# Nanobody substitutions against an EfeO-type cupredoxin-like domain

A loop phenylalanine, flanked by aspartates on one side and by valine and another phenylalanine on the other, is the landmark of this site. The target is an EfeO-type cupredoxin-like domain-containing protein from Candidatus Collierbacteria, possibly just one domain of it, and the binder is a 124-residue nanobody. All structures and effects on binding come from a computer model's assessment of the interface, and none is measured.

Target sequence: MIKRIILTSIVSLILAGCTPQAPSIATPGLPETGAVAGQPTQSQFSIKMAGYAYFPDSLTVSPSTTISITNDDFVFHTITSDDGEFDSGKVQPGIPGSVTAPNRSGRFPYHCISHQDMKGVIIVE

Starting nanobody: QVQLQQSGGGLVQAGGSLRLSCAASGRFPELRSFGWFRQAPGKEREFVGGIDRIYDFTTYADSVRGRFTISRDDAKATVYLQMNSLKPEDTAVYYCATKPYRRGGRPRRPPTIWGQGTQVTVSS

Predicted starting complex, target first:
Amino acid sequence: MIKRIILTSIVSLILAGCTPQAPSIATPGLPETGAVAGQPTQSQFSIKMAGYAYFPDSLTVSPSTTISITNDDFVFHTITSDDGEFDSGKVQPGIPGSVTAPNRSGRFPYHCISHQDMKGVIIVE
Amino acid sequence: QVQLQQSGGGLVQAGGSLRLSCAASGRFPELRSFGWFRQAPGKEREFVGGIDRIYDFTTYADSVRGRFTISRDDAKATVYLQMNSLKPEDTAVYYCATKPYRRGGRPRRPPTIWGQGTQVTVSS
């Protein structure tokens, strides 16, 4: 007696809740991302602070690029340029920050104001 | 393997005080910083405060600054959260956390180690 076991397509349909939500065809003038007004623009560039270090610790961007910052440590950190070109201010644990890269080409080393061994560089090209 | 065991907590009247404990098992000298976080019902987990054991430096969220104090006892491998002038809005599950710290070599993103959580309830 050959049992015809049809693998239940119903189990595959249960996974439909794990698929990315596909919005309806967008109408003119509606934001497709669902972004809330007043939230920071999602940057293509980010720096994560963790273990008293920057990840990445060298980042190359275009002039005037906005760089998002996250702090995965348990004390505040900063991204403060060595020569005064930019300063994130205190970035508290769990609260996103940002900096804007200079509007000129160059190499811009930075540090944390509280932690002398925390160093990185933003390269503008 | 490091584990964090939390203790303390419970029910307290508004204006009261409580002290939470976070005891590390194993490798305490390799743990540089500890954090305290909390999560109220229906809210995201938020940072409360942290301590850097090397510089004895503390950081506090604005909502708790002046009321909460983080301290440590290295002999007991324990970090404390002293909570004074408690308010109903301090009601939450409190978590301690730490990260391994590596000296030398290229930095690597360390994993976070969490305690099991401790309920604090502040009644009005």
């Amino acid at each position: 007696m050959i049992k015809r076991i049809i693998l239940t397509s119903i189990v595959s349909l249960i996974l439909a809740g794990c698929t990315p939500q596909a919005p309806s065809i967008a109408t003119p003038g509606l934001p497709e991302t669902g972004a809330v007004a007043g939230q920071p623009t999602q940057s293509q560039f980010s720096i994560k602070m963790a273990g008293y270090a920057y990840f990445p610790d060298s980042l190359t961007v275009s002039p005037s690029t906005t760089i998002s910052i996250t702090n995965d440590d348990f004390v505040f950190h900063t991204i403060t340029s060595d020569d005064g070109e930019f300063d994130s201010g205190k970035v508290q644990p769990g609260i996103p920050g940002s900096v804007t890269a200079p509007n000129r080409s160059g190499r811009f080393p930075y540090h944390c104001i509280s932690h002398q061994d925390m160093k990185g560089v933003i390269i503008v090209e | 393997q490091v584990q964090l065991q939390q203790s303390g907590g419970g029910l307290v009247q508004a204006g009261g005080s409580l002290r939470l404990s976070c005891a590390a098992s194993g490798r305490f000298p390799e743990l540089r910083s500890f954090g305290w976080f909390r999560q109220a019902p229906g809210k995201e987990r938020e940072f409360v405060g942290g301590i850097d054991r090397i510089y004895d430096f503390t950081t506090y969220a604005d909502s708790v600054r002046g009321r909460f104090t983080i301290s440590r006892d290295d002999a007991k491998a324990t970090v404390y959260l002293q909570m004074n002038s408690l308010k109903p809005e301090d009601t939450a599950v409190y978590y301690c956390a730490t990260k391994p710290y590596r000296r030398g070599g290229r930095p690597r993103r360390p994993p976070t180690i969490w305690g099991q959580g401790t309920q604090v309830t502040v009644s009005s």

Numbering is sequential along each chain. Target residues are labelled as such, and all others belong to the nanobody. Each mutant is built on and compared with the incumbent, the best design so far.

Initially, framework F37 and F47 join CDR3 A97 and K99 around the landmark, target F74. CDR1 meets target Y52, CDR2 lies against target V75 and F76, and CDR3 reaches target F55.

## 1. S33T + R108E

By the model's reckoning, this mutant is a weaker binder than the incumbent. T33 in CDR1 rests on target Y52 as serine did. In CDR3, E108 gives up arginine's glancing contact with target F55, and P110 leaves target A50 and G51. That loosening may explain the decline.

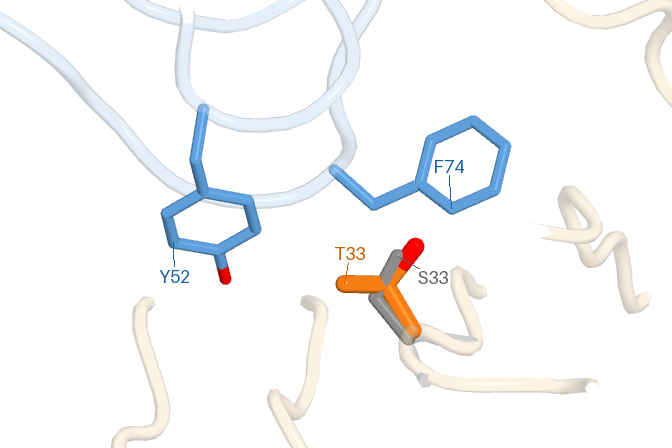
S33T near target Y52 and F74, with the old binder laid onto the new pose (old side chain gray, new orange, target blue). The close-ups each come from a single predicted structure, whose polar contacts are dashed; only those that persist from model to model count as bonds in the text.

## 2. R32G + G50D + K99D

Following these substitutions, the target is expected to be bound far worse, and the model finds no convincing pose. R32G removes a side chain from target Y52, while G50D puts charge near hydrophobic target F74 and V75. K99D replaces a hydrogen-bond donor to the backbone of target D72 with an acid that may repel that residue.

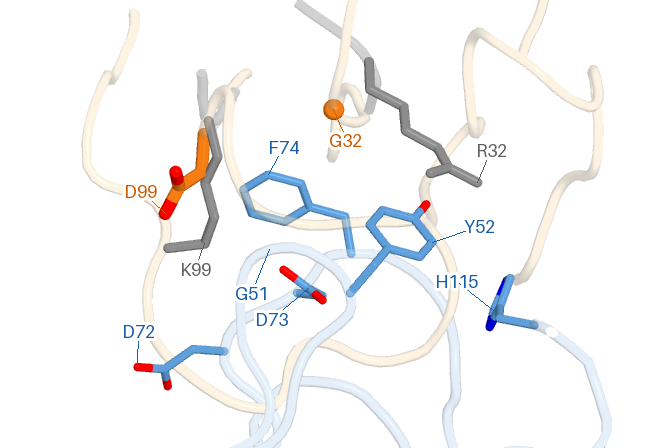
K99D and R32G near target Y52, D72 and F74, overlaid on the earlier pose.

## 3. A97F + R106I + P107L

Scored against the incumbent, this mutant's predicted binding is far worse, with no reliable placement. All three substitutions lie in CDR3. Phenylalanine may crowd target F74 where alanine fitted, isoleucine cannot keep R106's salt bridge to target D57, and leucine replaces a rigid proline resting on target F55.

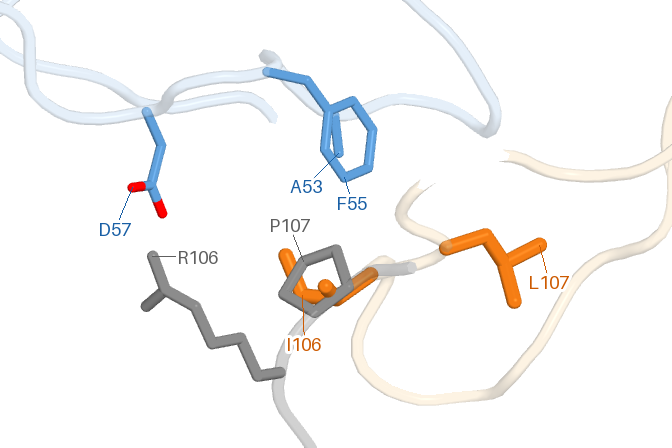
P107L and R106I near target F55 and D57, overlaid on the earlier pose.

## 4. S33T + F57I + R109N

Predicted affinity rises, and this mutant becomes the incumbent. T33 now touches target F74 as well as target Y52. Position 57 in CDR2 moves from target V75 and F76 to target S114, and D52 picks up target V75.

R109 had a salt bridge to target D72 and lay on target F55, but also sat close to positively charged target K48. Neutral N109 contacts target A50 instead. Relief of that repulsion may outweigh the lost contacts, which include P110's, though no substitution is tested alone.

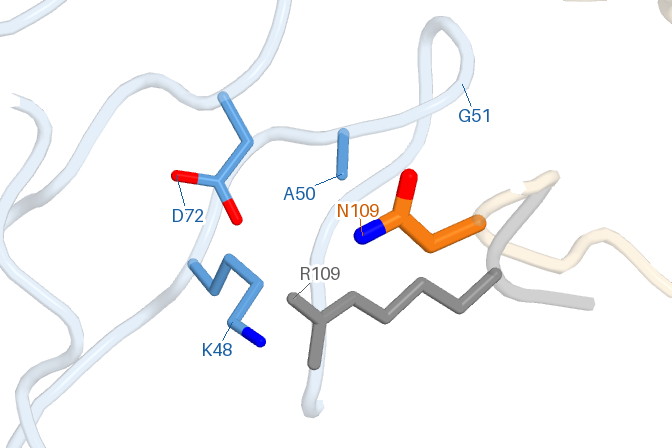
R109N near target K48, A50 and D72, with the old binder laid onto the new pose.

## 5. G35E + D52E + N109G

These substitutions severely compromise predicted affinity, leaving the pose uncertain. G35E inserts an acid where CDR1 skims target F74. D52E lengthens a side chain that hydrogen-bonds to target Y52 and H115, possibly overshooting both. N109G removes the side chain beside target A50.

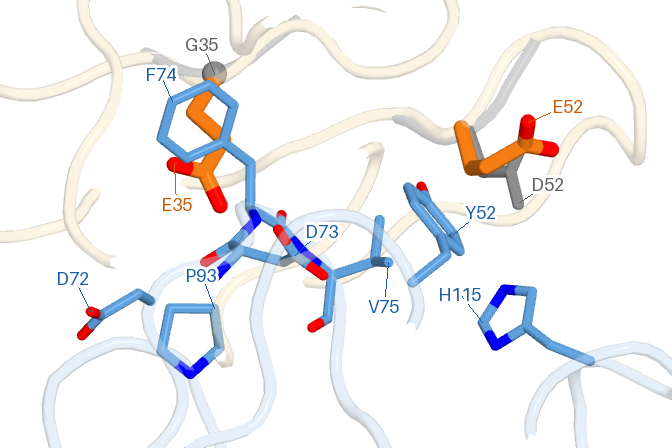
D52E and G35E near target Y52, F74 and H115, overlaid on the earlier pose.

## 6. Y55T + R108E + P111I

The model rates this mutant a stronger binder, so it takes over as incumbent. The pose shifts: E108 lies on target F55 and makes a backbone hydrogen bond with target K48, which N109 also hydrogen-bonds. T55 in CDR2 only grazes target H115, where tyrosine packed. I111 makes no lasting contact, and K99 loses its bond to target D72.

R108E was also in mutant 1, where R109 was still present. Its value may depend on its neighbours, or the other substitutions may drive this gain.

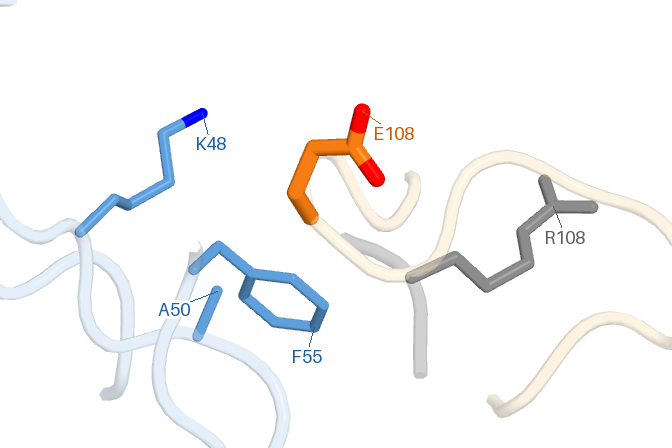
R108E near target K48, A50 and F55, with the old binder laid onto the new pose.

## 7. F34Y + D52F + T98I

With these substitutions, binding is expected to be much weaker, and no dependable pose emerges. D52F replaces the hydrogen-bond partner of target H115 with a bulky nonpolar ring. F34 and T98 only brush target F74, so changing them might act through the nanobody's own packing.

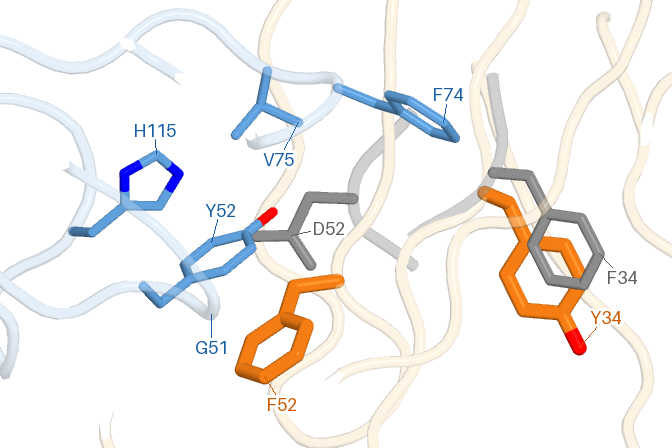
D52F and F34Y near target Y52, F74 and H115.

## 8. R32Q + G50E + T59E

This mutant's computed binding is judged far worse, and its placement is unresolved. T59 in CDR2 had nestled against target V75, F76 and P93, hydrogen-bonding to the backbone of target F76. Glutamates at 50 and 59 plausibly bury charge against this greasy loop. R32Q also shortens a side chain lying on target Y52.

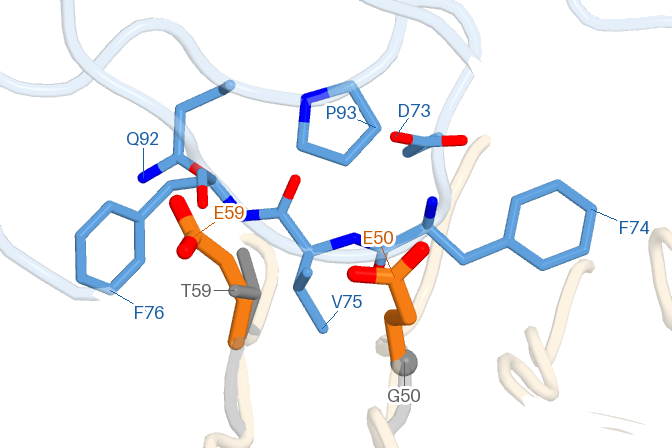
T59E and G50E near target V75, F76 and P93, overlaid on the earlier pose.

## 9. T33Y + P107L + E108D

Predicted affinity falls sharply, and the model cannot settle on a pose. T33 hydrogen-bonds to target Y52 and touches target F74, in a space that may be too tight for tyrosine. The other substitutions alter both CDR3 residues resting on target F55.

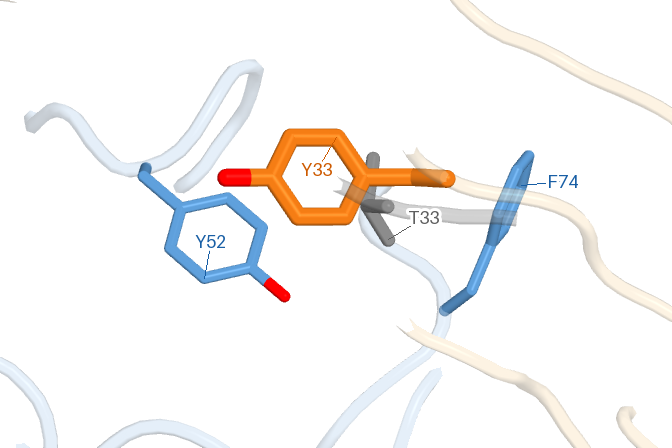
T33Y near target Y52 and F74.

## 10. L31S + R103P

This pair lowers predicted affinity. Neither position, in CDR1 and CDR3 respectively, holds a contact with the target before or after. D52 loses its packing against target V75, but the contacts do not explain why.

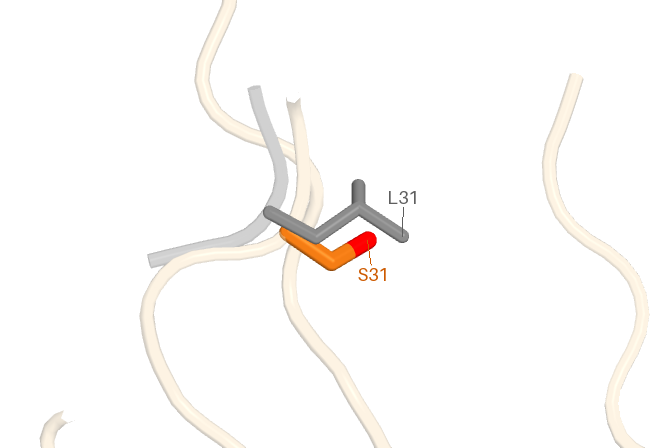
L31S, with no target residue close enough to draw.

## 11. T55Q + T58W + K99D

By the model's estimate, this mutant is a far weaker binder. In a shifted pose, Q55 gains a hydrogen bond to target H115, while D52 switches its own from that histidine to target Y52. W58 finds no stable partner, and D99 hardly reaches target F74, where lysine packed. Contacts with target V75 and P93 also thin out, so the added bond apparently cannot offset poorer packing.

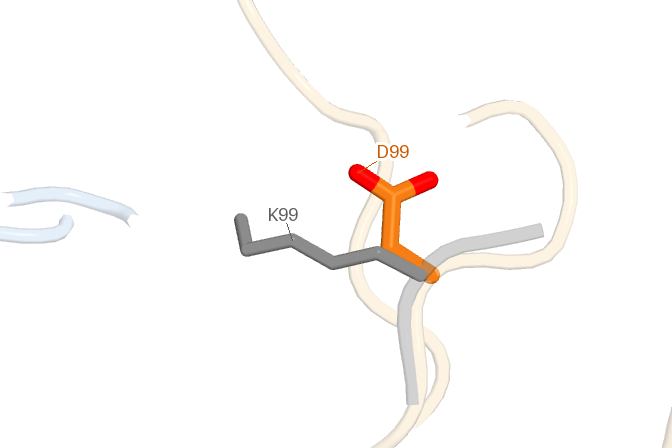
K99D, with the old binder laid onto the new pose and no target residue close enough to draw.

## 12. T33F + P107W

After these substitutions, the target is predicted to be bound far less well. F33 lies on target G51 and Y52 but loses threonine's hydrogen bond and its contact with target F74. W107 only skims target F55. The pose moves and T59 stops packing against target F76 and P93, suggesting that added bulk levers the interface apart.

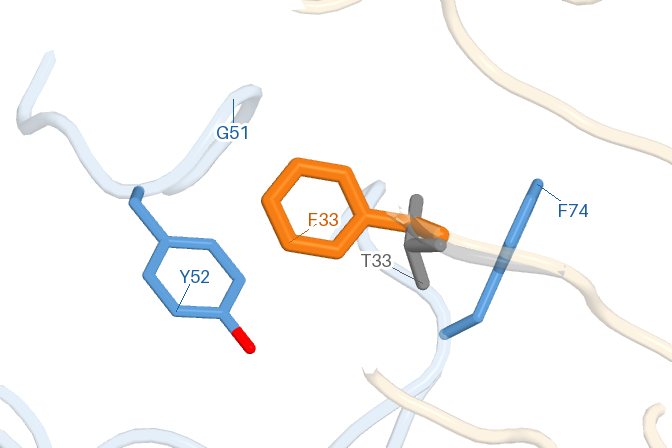
T33F near target G51, Y52 and F74, with the old binder laid onto the new pose.

## 13. D52S + K99I + T112V

Against the incumbent, this mutant's modelled binding is judged worse. S52 hydrogen-bonds to target Y52 instead of target H115. I99 keeps target F74 and adds target G51, while V112 remains marginal. The pose shifts, bringing T33 to target D73 and F37 to target T27. However, I57 leaves target S114 and T59 stops packing on target V75 and F76, and these CDR2 losses may be the cost.

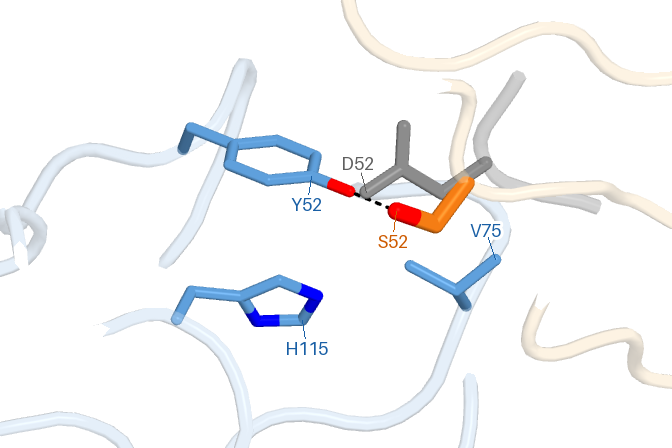
D52S near target Y52, V75 and H115.

## 14. P29A + R103P

Predicted affinity drops steeply. Neither position holds a target contact, yet packing is lost between T33 and target Y52, D52 and target V75, and I57 and target S114. D52 does gain a hydrogen bond to target Y52. Moving prolines may reshape CDR1 and CDR3, and R103P, shared with mutant 10, is a suspect.

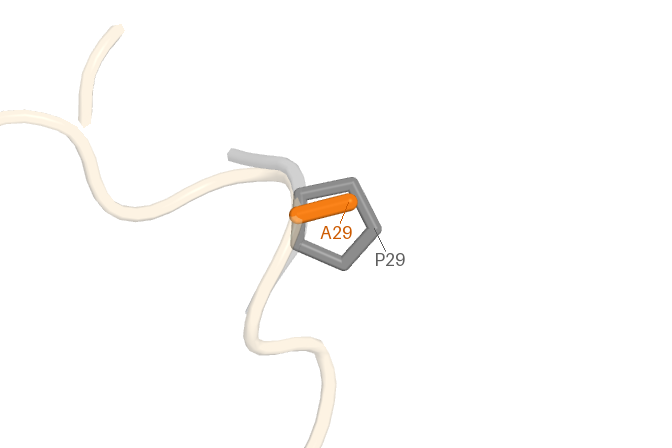
P29A, with no target residue close enough to draw.

## 15. G35T + D52R + P107I

This combination badly compromises predicted affinity and yields no credible pose. D52R puts a long cation where a short acid bonded to target H115. G35T adds a branched side chain beside target F74, and P107I removes the proline ring from target F55. Any of these could be responsible.

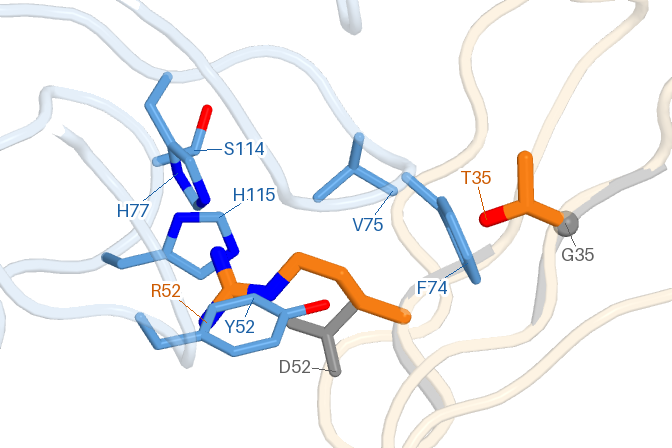
D52R and G35T near target Y52, F74 and H115, overlaid on the earlier pose.

## 16. F34L + D52W

The model makes this mutant a much weaker binder and cannot place it with confidence. Tryptophan probably overfills aspartate's niche among target Y52, V75 and H115, consistent with the other enlargements at 52. F34L, at the fringe of target F74, may contribute.

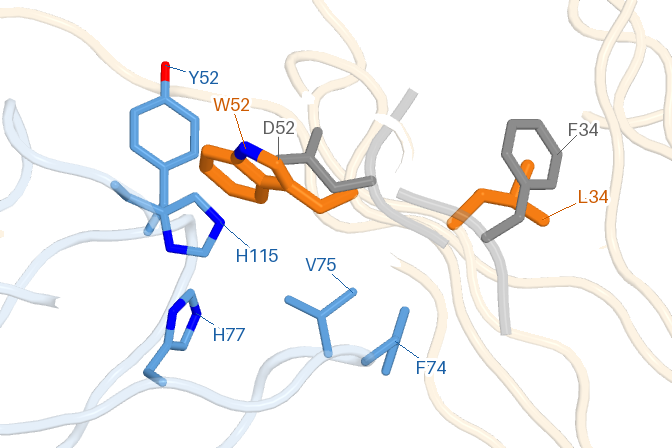
D52W and F34L near target Y52, F74 and H115.

## 17. P100D + R106T

Following this pair, the target is expected to be bound better, and the mutant becomes the incumbent. Neither CDR3 position keeps a target contact before or after, R106 having already lost its original salt bridge. Elsewhere, K99 regains its packing and backbone hydrogen bond with target D72, and T33 bonds to the backbone of target F74. The benefit looks indirect, perhaps through a better-seated CDR3.

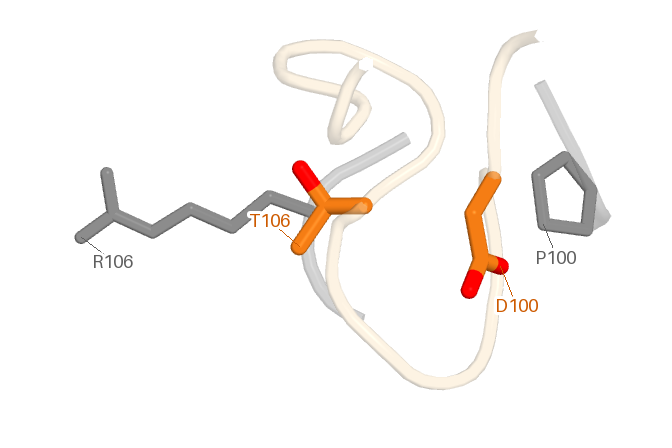
R106T and P100D, with no target residue close enough to draw.

## 18. G35L + T58Y + Y101F

This mutant's predicted binding is judged far worse, with no trustworthy pose. Y101 in CDR3 lies on target G51 and hydrogen-bonds to target D73, and phenylalanine lacks the hydroxyl likely to make that bond. G35L and T58Y add bulk near target F74 and F76 respectively, so crowding is also plausible.

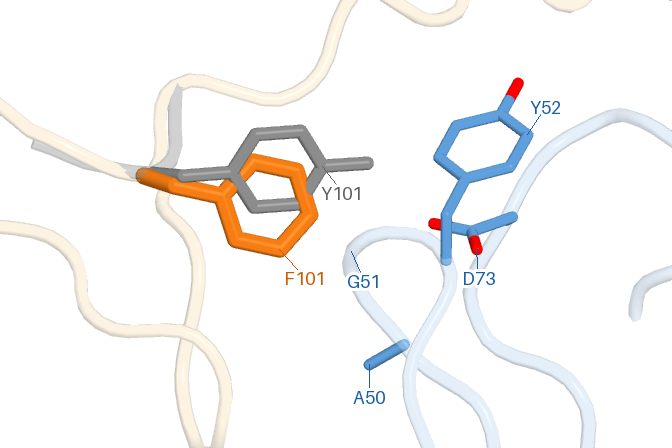
Y101F near target G51 and D73, overlaid on the earlier pose.

## The best design

Mutant 17 is the overall best, with a confidently modelled interface and predicted binding far better than the start. It carries S33T + Y55T + F57I + P100D + R106T + R108E + R109N + P111I.

Final sequence: QVQLQQSGGGLVQAGGSLRLSCAASGRFPELRTFGWFRQAPGKEREFVGGIDRITDITTYADSVRGRFTISRDDAKATVYLQMNSLKPEDTAVYYCATKDYRRGGTPENPITIWGQGTQVTVSS

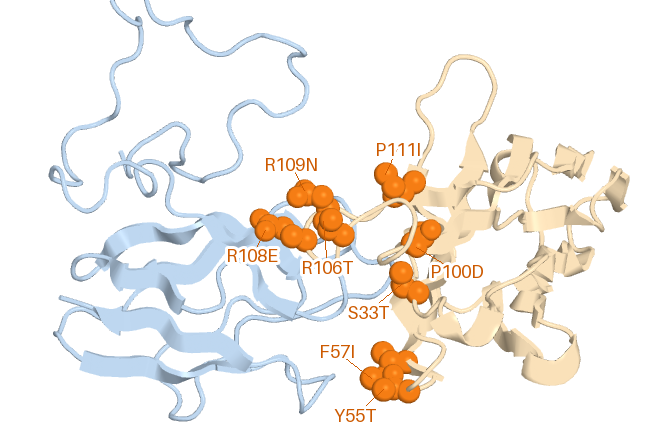
The whole final complex, target pale blue and binder pale orange, with side chains that differ from the start as orange spheres.

## What this target wants

The predictions favor a snug enclosure for target F74: aromatic F37 and F47, small A97, and the long chain of K99, whose charge pairs with target D72. They favor keeping glycine at nearby 35 and 50.

Around this core, they favor compact polar residues: T33 bonding to target Y52 and the backbone of target F74, D52 to target H115, and T59 to the backbone of target F76. R32 covers target Y52, I57 rests on target S114 and H115, and Y101 bonds to target D73. Beside target K48, the preferred design has acidic E108 and neutral N109 in place of two arginines.

The predictions disfavor aromatics at 33, larger residues at 52, acids at 50, 59 or 99, replacing P107, and proline at 103. Every mutant changes several positions, so these preferences are inferences from combinations.